# Editing a minibinder against exodeoxyribonuclease III

The target is exodeoxyribonuclease III from Holothuria leucospilota, or possibly one domain of it. The site comprises an exposed strand, the loop that follows it and a neighbouring helix.

Target sequence: MSADLTIVSYNARGLRQPKIRRQLFAYLHSRNFDICCIQETHSSFSDEKYWENEWGGKVLFSHGDTNSRGVCILLKPSINYEIIKLDTHTFGRYIFIDVLLNEQVYTLVCLYGPNNDTPVFFSNISSKLLSFRGGSIVLAGDFNFVFNLEHDKKGGNCNTNFKTRTECLALMTSHHLLAIWRERNPCLKYFTWSSNITPGIHCRLDFLPCCKTFVSCHK

Starting minibinder, 69 residues: DEPEVVEVEVDGVRIEAEIYRRGDLFNVVLRKGDRRYPYTLLFAREDPEEQRRLLREAIAFRAREVAEA

This is the structural model for those sequences.
Amino acid sequence: MSADLTIVSYNARGLRQPKIRRQLFAYLHSRNFDICCIQETHSSFSDEKYWENEWGGKVLFSHGDTNSRGVCILLKPSINYEIIKLDTHTFGRYIFIDVLLNEQVYTLVCLYGPNNDTPVFFSNISSKLLSFRGGSIVLAGDFNFVFNLEHDKKGGNCNTNFKTRTECLALMTSHHLLAIWRERNPCLKYFTWSSNITPGIHCRLDFLPCCKTFVSCHK
Amino acid sequence: DEPEVVEVEVDGVRIEAEIYRRGDLFNVVLRKGDRRYPYTLLFAREDPEEQRRLLREAIAFRAREVAEA
């Protein structure tokens, strides 16, 4: 019997202020999920203990600069898990984790994509995934590009970050990932439907979405 | 205790890695000049030889990024 795994993603646009952070953490505790990926934490190494005390559970960090980048993974204290592999980014743009839950290993990547056209970011992610192939793969986060087939088809109306988007699509093909994309436009009340190829895995966005979509896969 | 120190050279740029181990957890500090770039690795359920291989691979991968920073 496999257990469901619910993963949510949220771009916080800065959580340096403790009052705002505590309000977010209280809200997140009221929601039904196992793991939350947060982008643009603006977190620092010296504050990790305060974040964990405020959350009341495990928090994994990749710090950026004081006012930019940063990602974290929040794990609810109520779930039984074992972290068996971890690799954090030195510049605050990703965290790779292999987590064991109910005897099944999931590879989760929490990411915050580059603002400029930087295809090497996703080729590096793709390469690193080969060393993490211990289970089902889930990419979650803010991919930081806008996808629009009409603009791509026209050529002259190509949006920025074309090469980055192309490399991300190549990554999804190479690793057999199912993508759910959402442009930065009016938030939907309920998030992307979980489309799950792997039995017992549900990937969804549980907040009012103001940000880019996340990707899930089945191995 | 005292960290293990490994030197990596990328395109003429010297990067030092200070490795602080606690069981299966590795806190790594990459140094380029006077700049420091900390990050964390965990390799549970691997024997020591495999942990060393994974650690070296991870440091090499990250040193390339730091060399360009």

All structures and outcomes here are computed rather than measured, so every statement about binding is a prediction.

Initially, the binder's fourth strand pairs with the target strand: binder T40, L42 and the adjoining loop residue A44 form backbone hydrogen bonds with target T88, L86 and I84, respectively. The binder's first helix also meets the target. Each round edits the best design so far, called the reference.

## Round 1: Y39->L/F61->V

Binder Y39, on the pairing strand, rests against target T90, while F61, on the binder helix, lies against target N124 and K128.

Predicted affinity is essentially unchanged, and the starting design remains the reference. L39 still meets T90, V61 makes no lasting contact, and binder E65 gains contact with target F91. Neither aromatic ring appears indispensable in this setting.

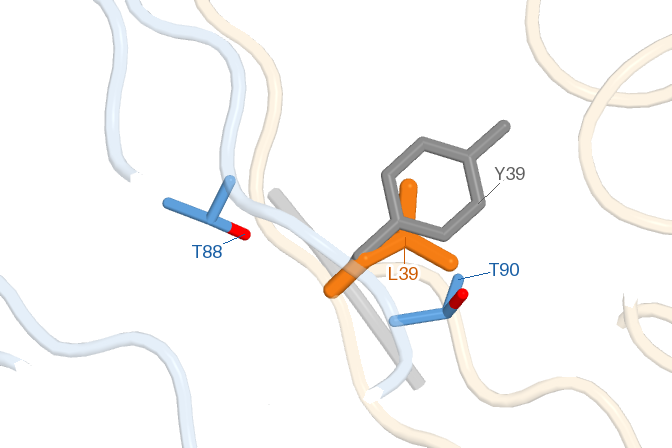
Y39->L beside target T88 and T90, with the old side chain gray, the new one orange and target residues blue. In every panel, a dashed line is a polar contact in that particular model; the discussion ignores those that don't recur across predictions.

## Round 2: Y39->F/A58->G

Binder Y39, against target T90, loses its hydroxyl, and helix residue A58, which grazes target D87, loses its methyl group.

The pair is predicted to improve binding and becomes the reference. F39 keeps the T90 contact, while G58 has no stable partner. Binder L42 and F61 lose contact with target I83 and K128, respectively. These contacts do not explain the gain, and neither edit can be credited alone.

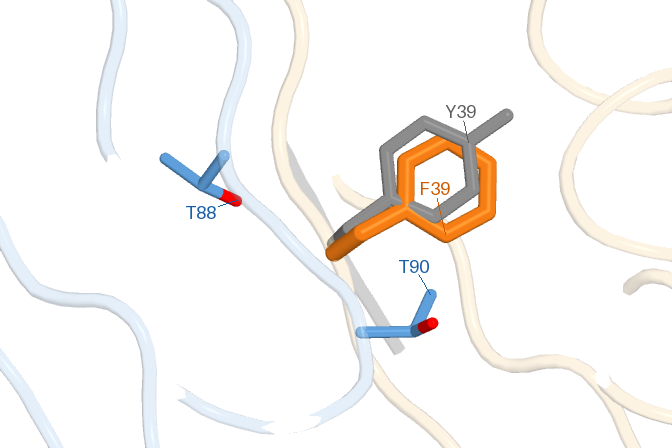
Y39->F with target T88 and T90.

## Round 3: F39->E/F61->E

Glutamates replace two binder rings, F39 against target T90 and F61 against target N124.

Predicted affinity decreases sharply, so the reference stands. The variant cannot be placed reliably on the target. Charged groups are costly to remove from water and probably substitute poorly at one or both packing positions.

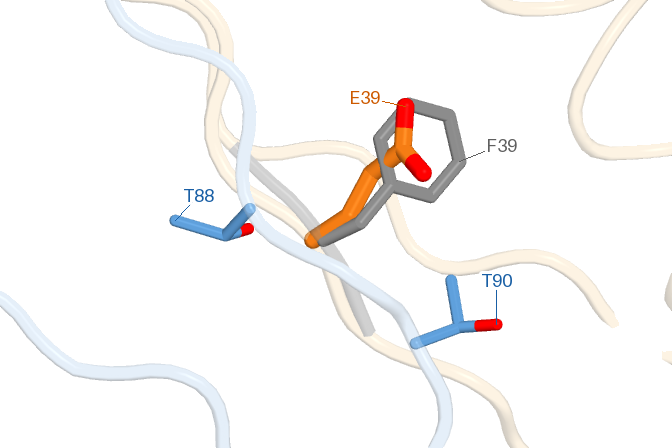
F39->E near target T88 and T90.

## Round 4: R45->P/E65->Y

Binder loop residue R45 forms a salt bridge with target E82 and leans on I84. On the binder helix, E65 only brushes target H89, T90, F91 and N124.

This variant is expected to be a much weaker binder and is set aside. No dependable binding arrangement emerges. Proline removes the bridging charge and restricts the backbone, although the bulk of tyrosine could also be responsible.

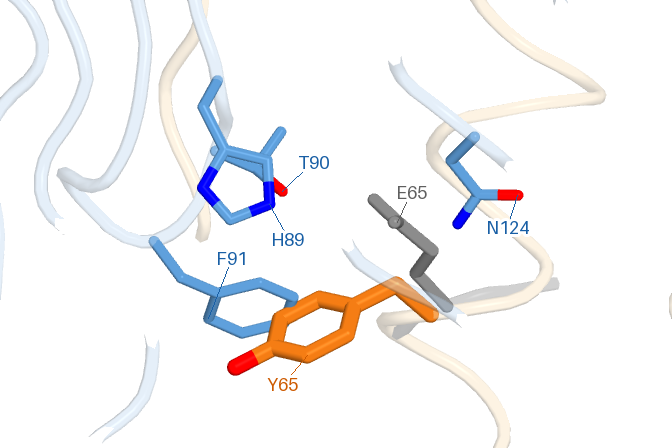
E65->Y overlaid on the earlier design's pose, with target H89, T90, F91 and N124.

## Round 5: L42->F/F61->H

Binder L42 lies across target I84, K85 and L86 within the strand pairing, and binder F61 touches target N124.

The modelled interaction gets weaker, and neither edit is kept. F42 retains the backbone bond to L86 but trades K85 for target I83. H61 only skims target Y94 and N124, while binder V66 gains contact with target F91. Looser helix packing or a poorer fit of the larger F42 may account for the loss.

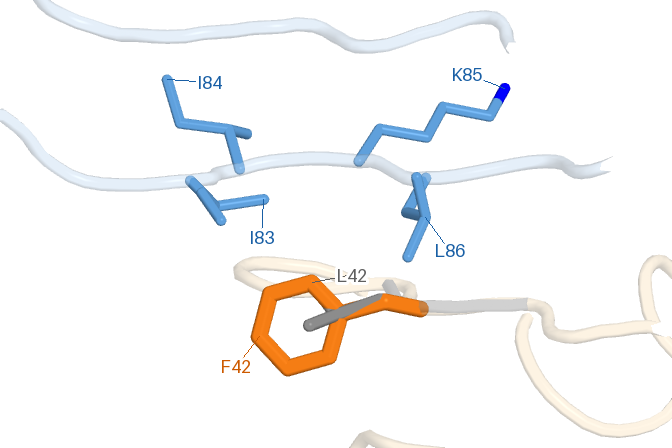
L42->F against target I83, I84, K85 and L86.

## Round 6: R35->K/L42->E

Both edits fall on the binder's pairing strand, where R35 has marginal contact with target D65 and L42 covers target I84, K85 and L86.

Together they are expected to hurt binding greatly and are dropped. The binder's placement becomes uncertain. Since lysine preserves the charge at 35, the likelier cause is a carboxylate facing the nonpolar I84 and L86.

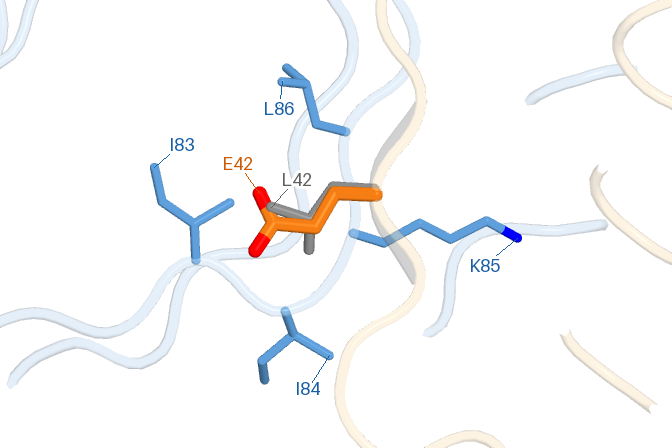
L42->E with target I83, I84, K85 and L86.

## Round 7: Y37->T/F39->D

Small polar residues replace binder strand residues Y37 and F39, which contact target F91 and T90, respectively.

The edits are predicted to impair binding severely, leaving the reference in place. No trustworthy complex results. Losing both rings plausibly strips away much of the packing against the target loop.

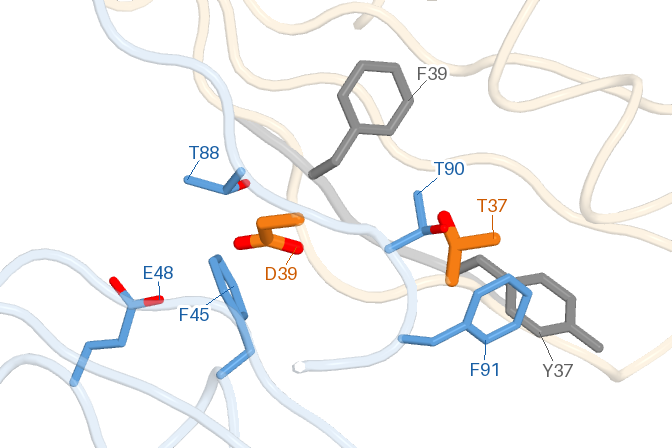
Y37->T/F39->D superimposed on the earlier design's pose, with target F45, E48, T88, T90 and F91.

## Round 8: F43->M/E65->L

Binder F43, at the end of the pairing strand, lies against target K85. Binder E65 lightly touches target H89, T90, F91 and N124.

Predicted affinity decreases greatly, and the variant is discarded. M43 leaves K85 and merely grazes target I84, while L65 settles on F91. Around T90, binder Y37 gains packing and R62 a hydrogen bond, but F39 loses contact. Binder L42 exchanges K85 for target I83. The lost packing around K85 may outweigh the additions.

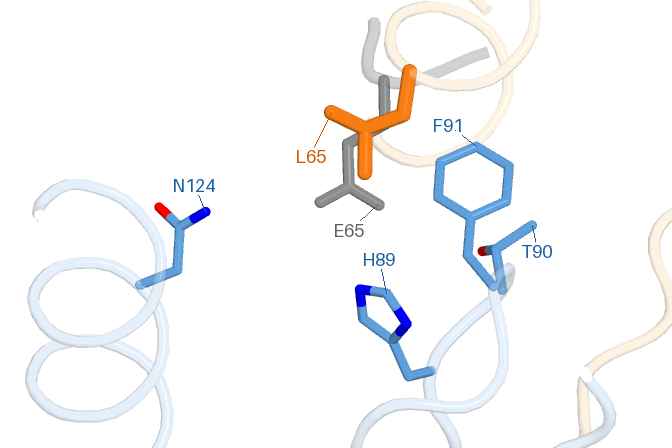
E65->L among target H89, T90, F91 and N124.

## Round 9: F39->M/F43->L

Binder F39, on target T90, and F43, on target K85, stay hydrophobic but lose their rings.

A far weaker binder is expected, so both phenylalanines stay. The variant has no reliable bound position. Hydrophobicity alone seems insufficient at one or both sites; a flat ring may suit the long hydrocarbon stem of K85.

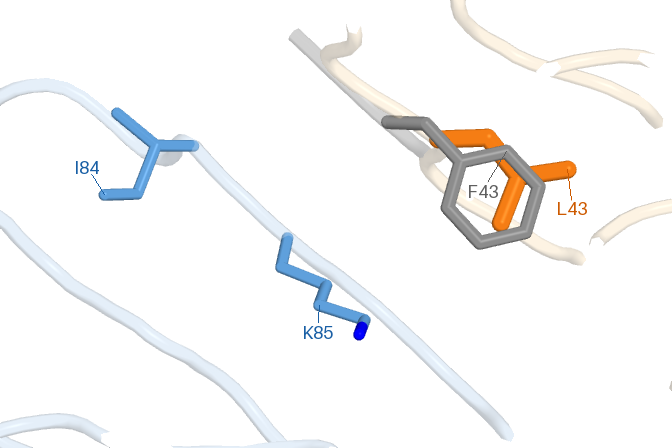
F43->L placed on the earlier design's pose, beside target I84 and K85.

## Round 10: E2->L/R62->Q

Binder loop residue E2 has no persistent target contact. R62, on the binder helix, forms a salt bridge with target D87, hydrogen bonds to the T88 backbone and touches T90, while sitting near the likewise positive K128.

The modelled interaction gets much stronger, and this variant becomes the reference. Q62 hydrogen bonds to D87 and to the backbones of T88 and T90. Binder Y37 and P38 add backbone hydrogen bonds to T90, and Y37 also packs against it. Glutamine probably relieves repulsion from K128 while supporting this polar network. L2 still has no steady partner, but its contribution cannot be excluded.

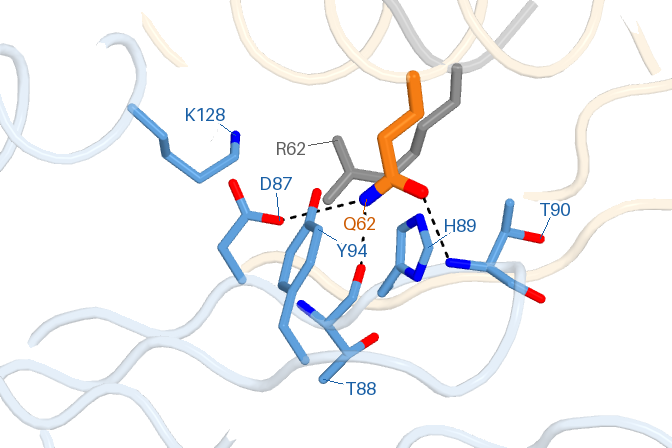
R62->Q with target D87, T88, H89, T90, Y94 and K128.

## Round 11: F39->A/F61->V

In the current reference, binder F39 meets target T90, and binder F61 meets target N124 and K128. Both side chains shrink.

The change is expected to hurt binding and is not retained. A39 only brushes target T88, whereas V61 keeps both partners. Binder L42 shifts from target K85 to I83, binder E46 forms a salt bridge with K85, and binder Q62 reaches target H89. Since V61 is tolerated alongside L39 in round 1, alanine may be too small for position 39, although the backgrounds differ.

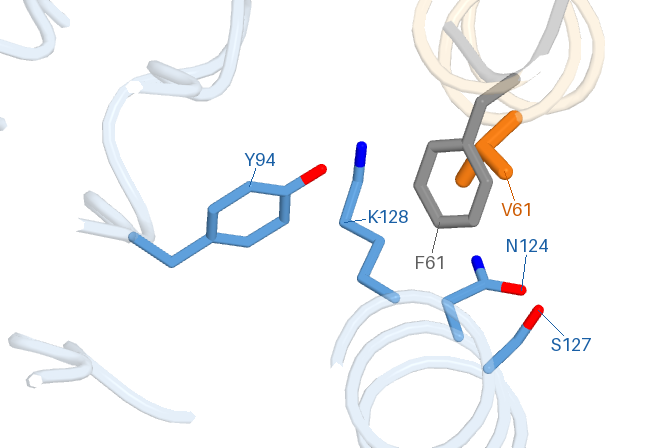
F61->V facing target Y94, N124, S127 and K128.

## Round 12: F43->E/F61->Y

Binder F43, against target K85, becomes acidic, and binder F61, against target N124 and K128, gains a hydroxyl.

Predicted affinity decreases steeply, and the reference holds. E43 keeps contact with K85 and adds a salt bridge, while Y61 keeps its packing and hydrogen bonds to the N124 backbone. Binder Q62 also touches target H89. However, binder R45 loses its bridge to target E82 and approaches the positive target R133. The new polar bonds apparently cannot repay that rearrangement or the missing ring at 43.

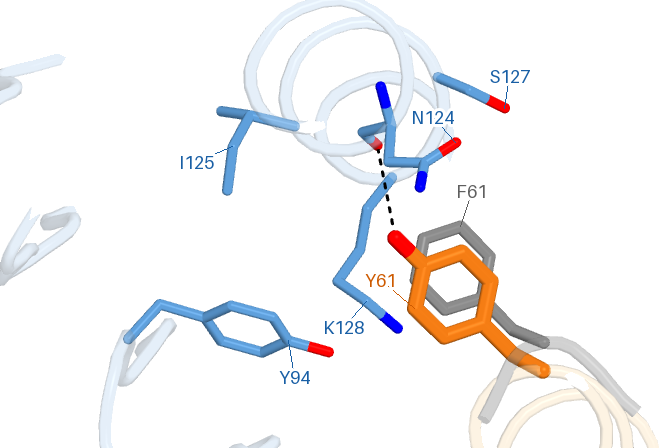
F61->Y with target Y94, N124, I125, S127 and K128.

## Round 13: R45->F/E65->R

Binder R45 pairs with target E82, while binder E65 now hydrogen bonds to target H89 and rests on F91.

These edits are predicted to impair binding greatly and are rejected. The bound arrangement is unresolved. Phenylalanine cannot form the salt bridge, and charge reversal at 65 may disrupt the H89 bond; either could contribute.

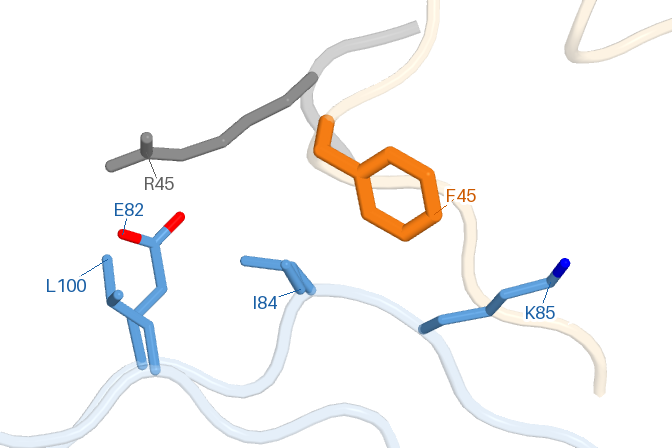
R45->F overlaid on the earlier design's pose, near target E82, I84, K85 and L100.

## Round 14: Q62->L/V66->I

On the binder helix, Q62 hydrogen bonds to target D87, T88 and T90, and V66 touches target F91.

The modelled interaction gets much weaker, so the reference is unchanged. The binder sits differently, with I66 still on F91 but L62 lacking any stable contact. Leucine's side chain cannot form hydrogen bonds, which probably removes an anchor for the helix.

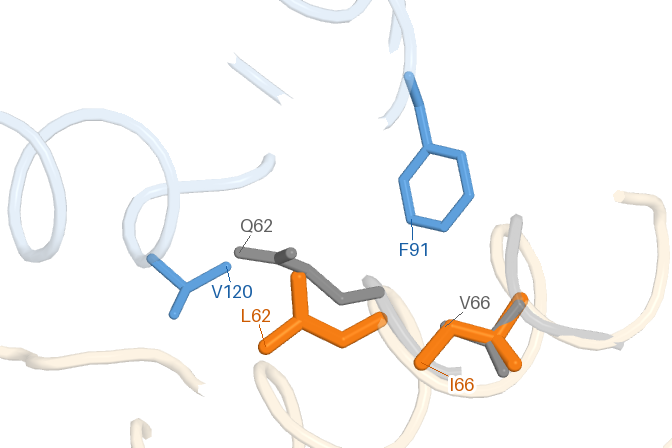
Q62->L/V66->I with the old binder superimposed on the new pose, beside target F91 and V120.

## Round 15: F43->M/Q62->Y

The edits replace binder F43, which covers target K85, and binder Q62, which bonds to target D87, T88 and T90.

The result is expected to be a far weaker binder and is not carried forward. Its position on the target is uncertain. Tyrosine may be too large to reproduce glutamine's bonds, and the ring at 43 is again absent.

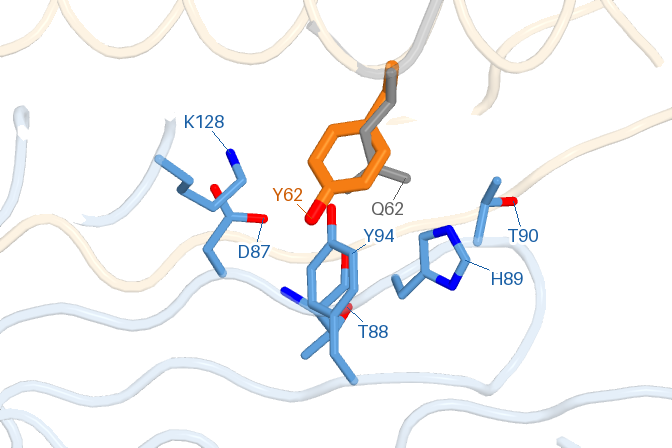
Q62->Y placed on the earlier design's pose, with target D87, T88, H89, T90, Y94 and K128.

## Round 16: P38->Y/L54->Y

Binder strand residue P38 makes a backbone hydrogen bond to target T90, and binder helix residue L54 grazes target K85.

Predicted affinity decreases, and the reference is kept. Y54 hydrogen bonds to target R133, but Y38 only skims target H89 and T90. Binder positions 37 and 38 both lose their backbone bonds to T90. Proline may hold this stretch in a shape suited to those bonds.

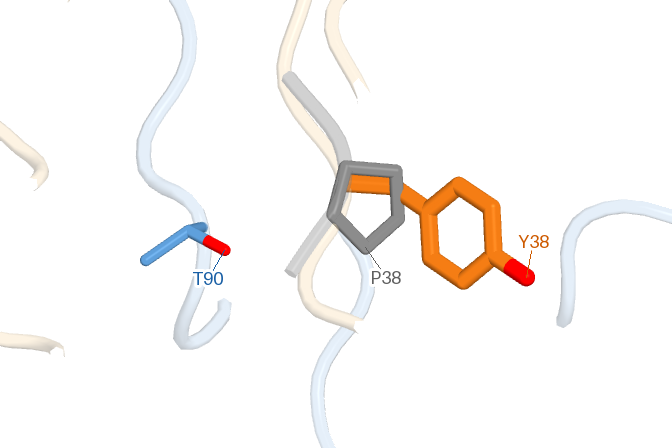
P38->Y beside target T90.

## Final design: E2->L/Y39->F/A58->G/R62->Q

The best design combines the edits of rounds 2 and 10 and is expected to be a much stronger binder than the starting one.

Final sequence: DLPEVVEVEVDGVRIEAEIYRRGDLFNVVLRKGDRRYPFTLLFAREDPEEQRRLLREGIAFQAREVAEA

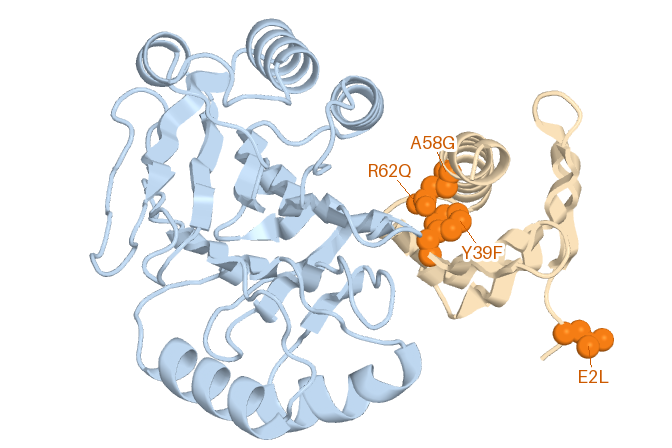
The whole final complex, with the target pale blue, the binder pale orange and the side chains changed from the start as orange spheres.

The predictions favor a binder that pairs with the target strand through the backbones of T40, L42 and A44. Along this stretch they favor leucine at 42 over target I84 and L86, phenylalanine at 43 against target K85, and arginine at 45 opposite target E82. At the target's T90 and F91 loop, they favor keeping binder Y37 and P38, with a sizeable hydrophobic residue at 39.

On the binder helix, the favored residue at 62 is glutamine, a neutral hydrogen bonding partner for target D87, T88 and T90. Binder E65, V66 and A69 cover target F91, while position 61 packs against the target helix and shows some tolerance for valine.

The predictions disfavor acidic residues at binder packing positions 39, 42, 43 and 61, loss of the ring at 43, leucine or tyrosine at 62, and replacing R45 and E65 together. Because all edits come in pairs, these single-position preferences remain inferences.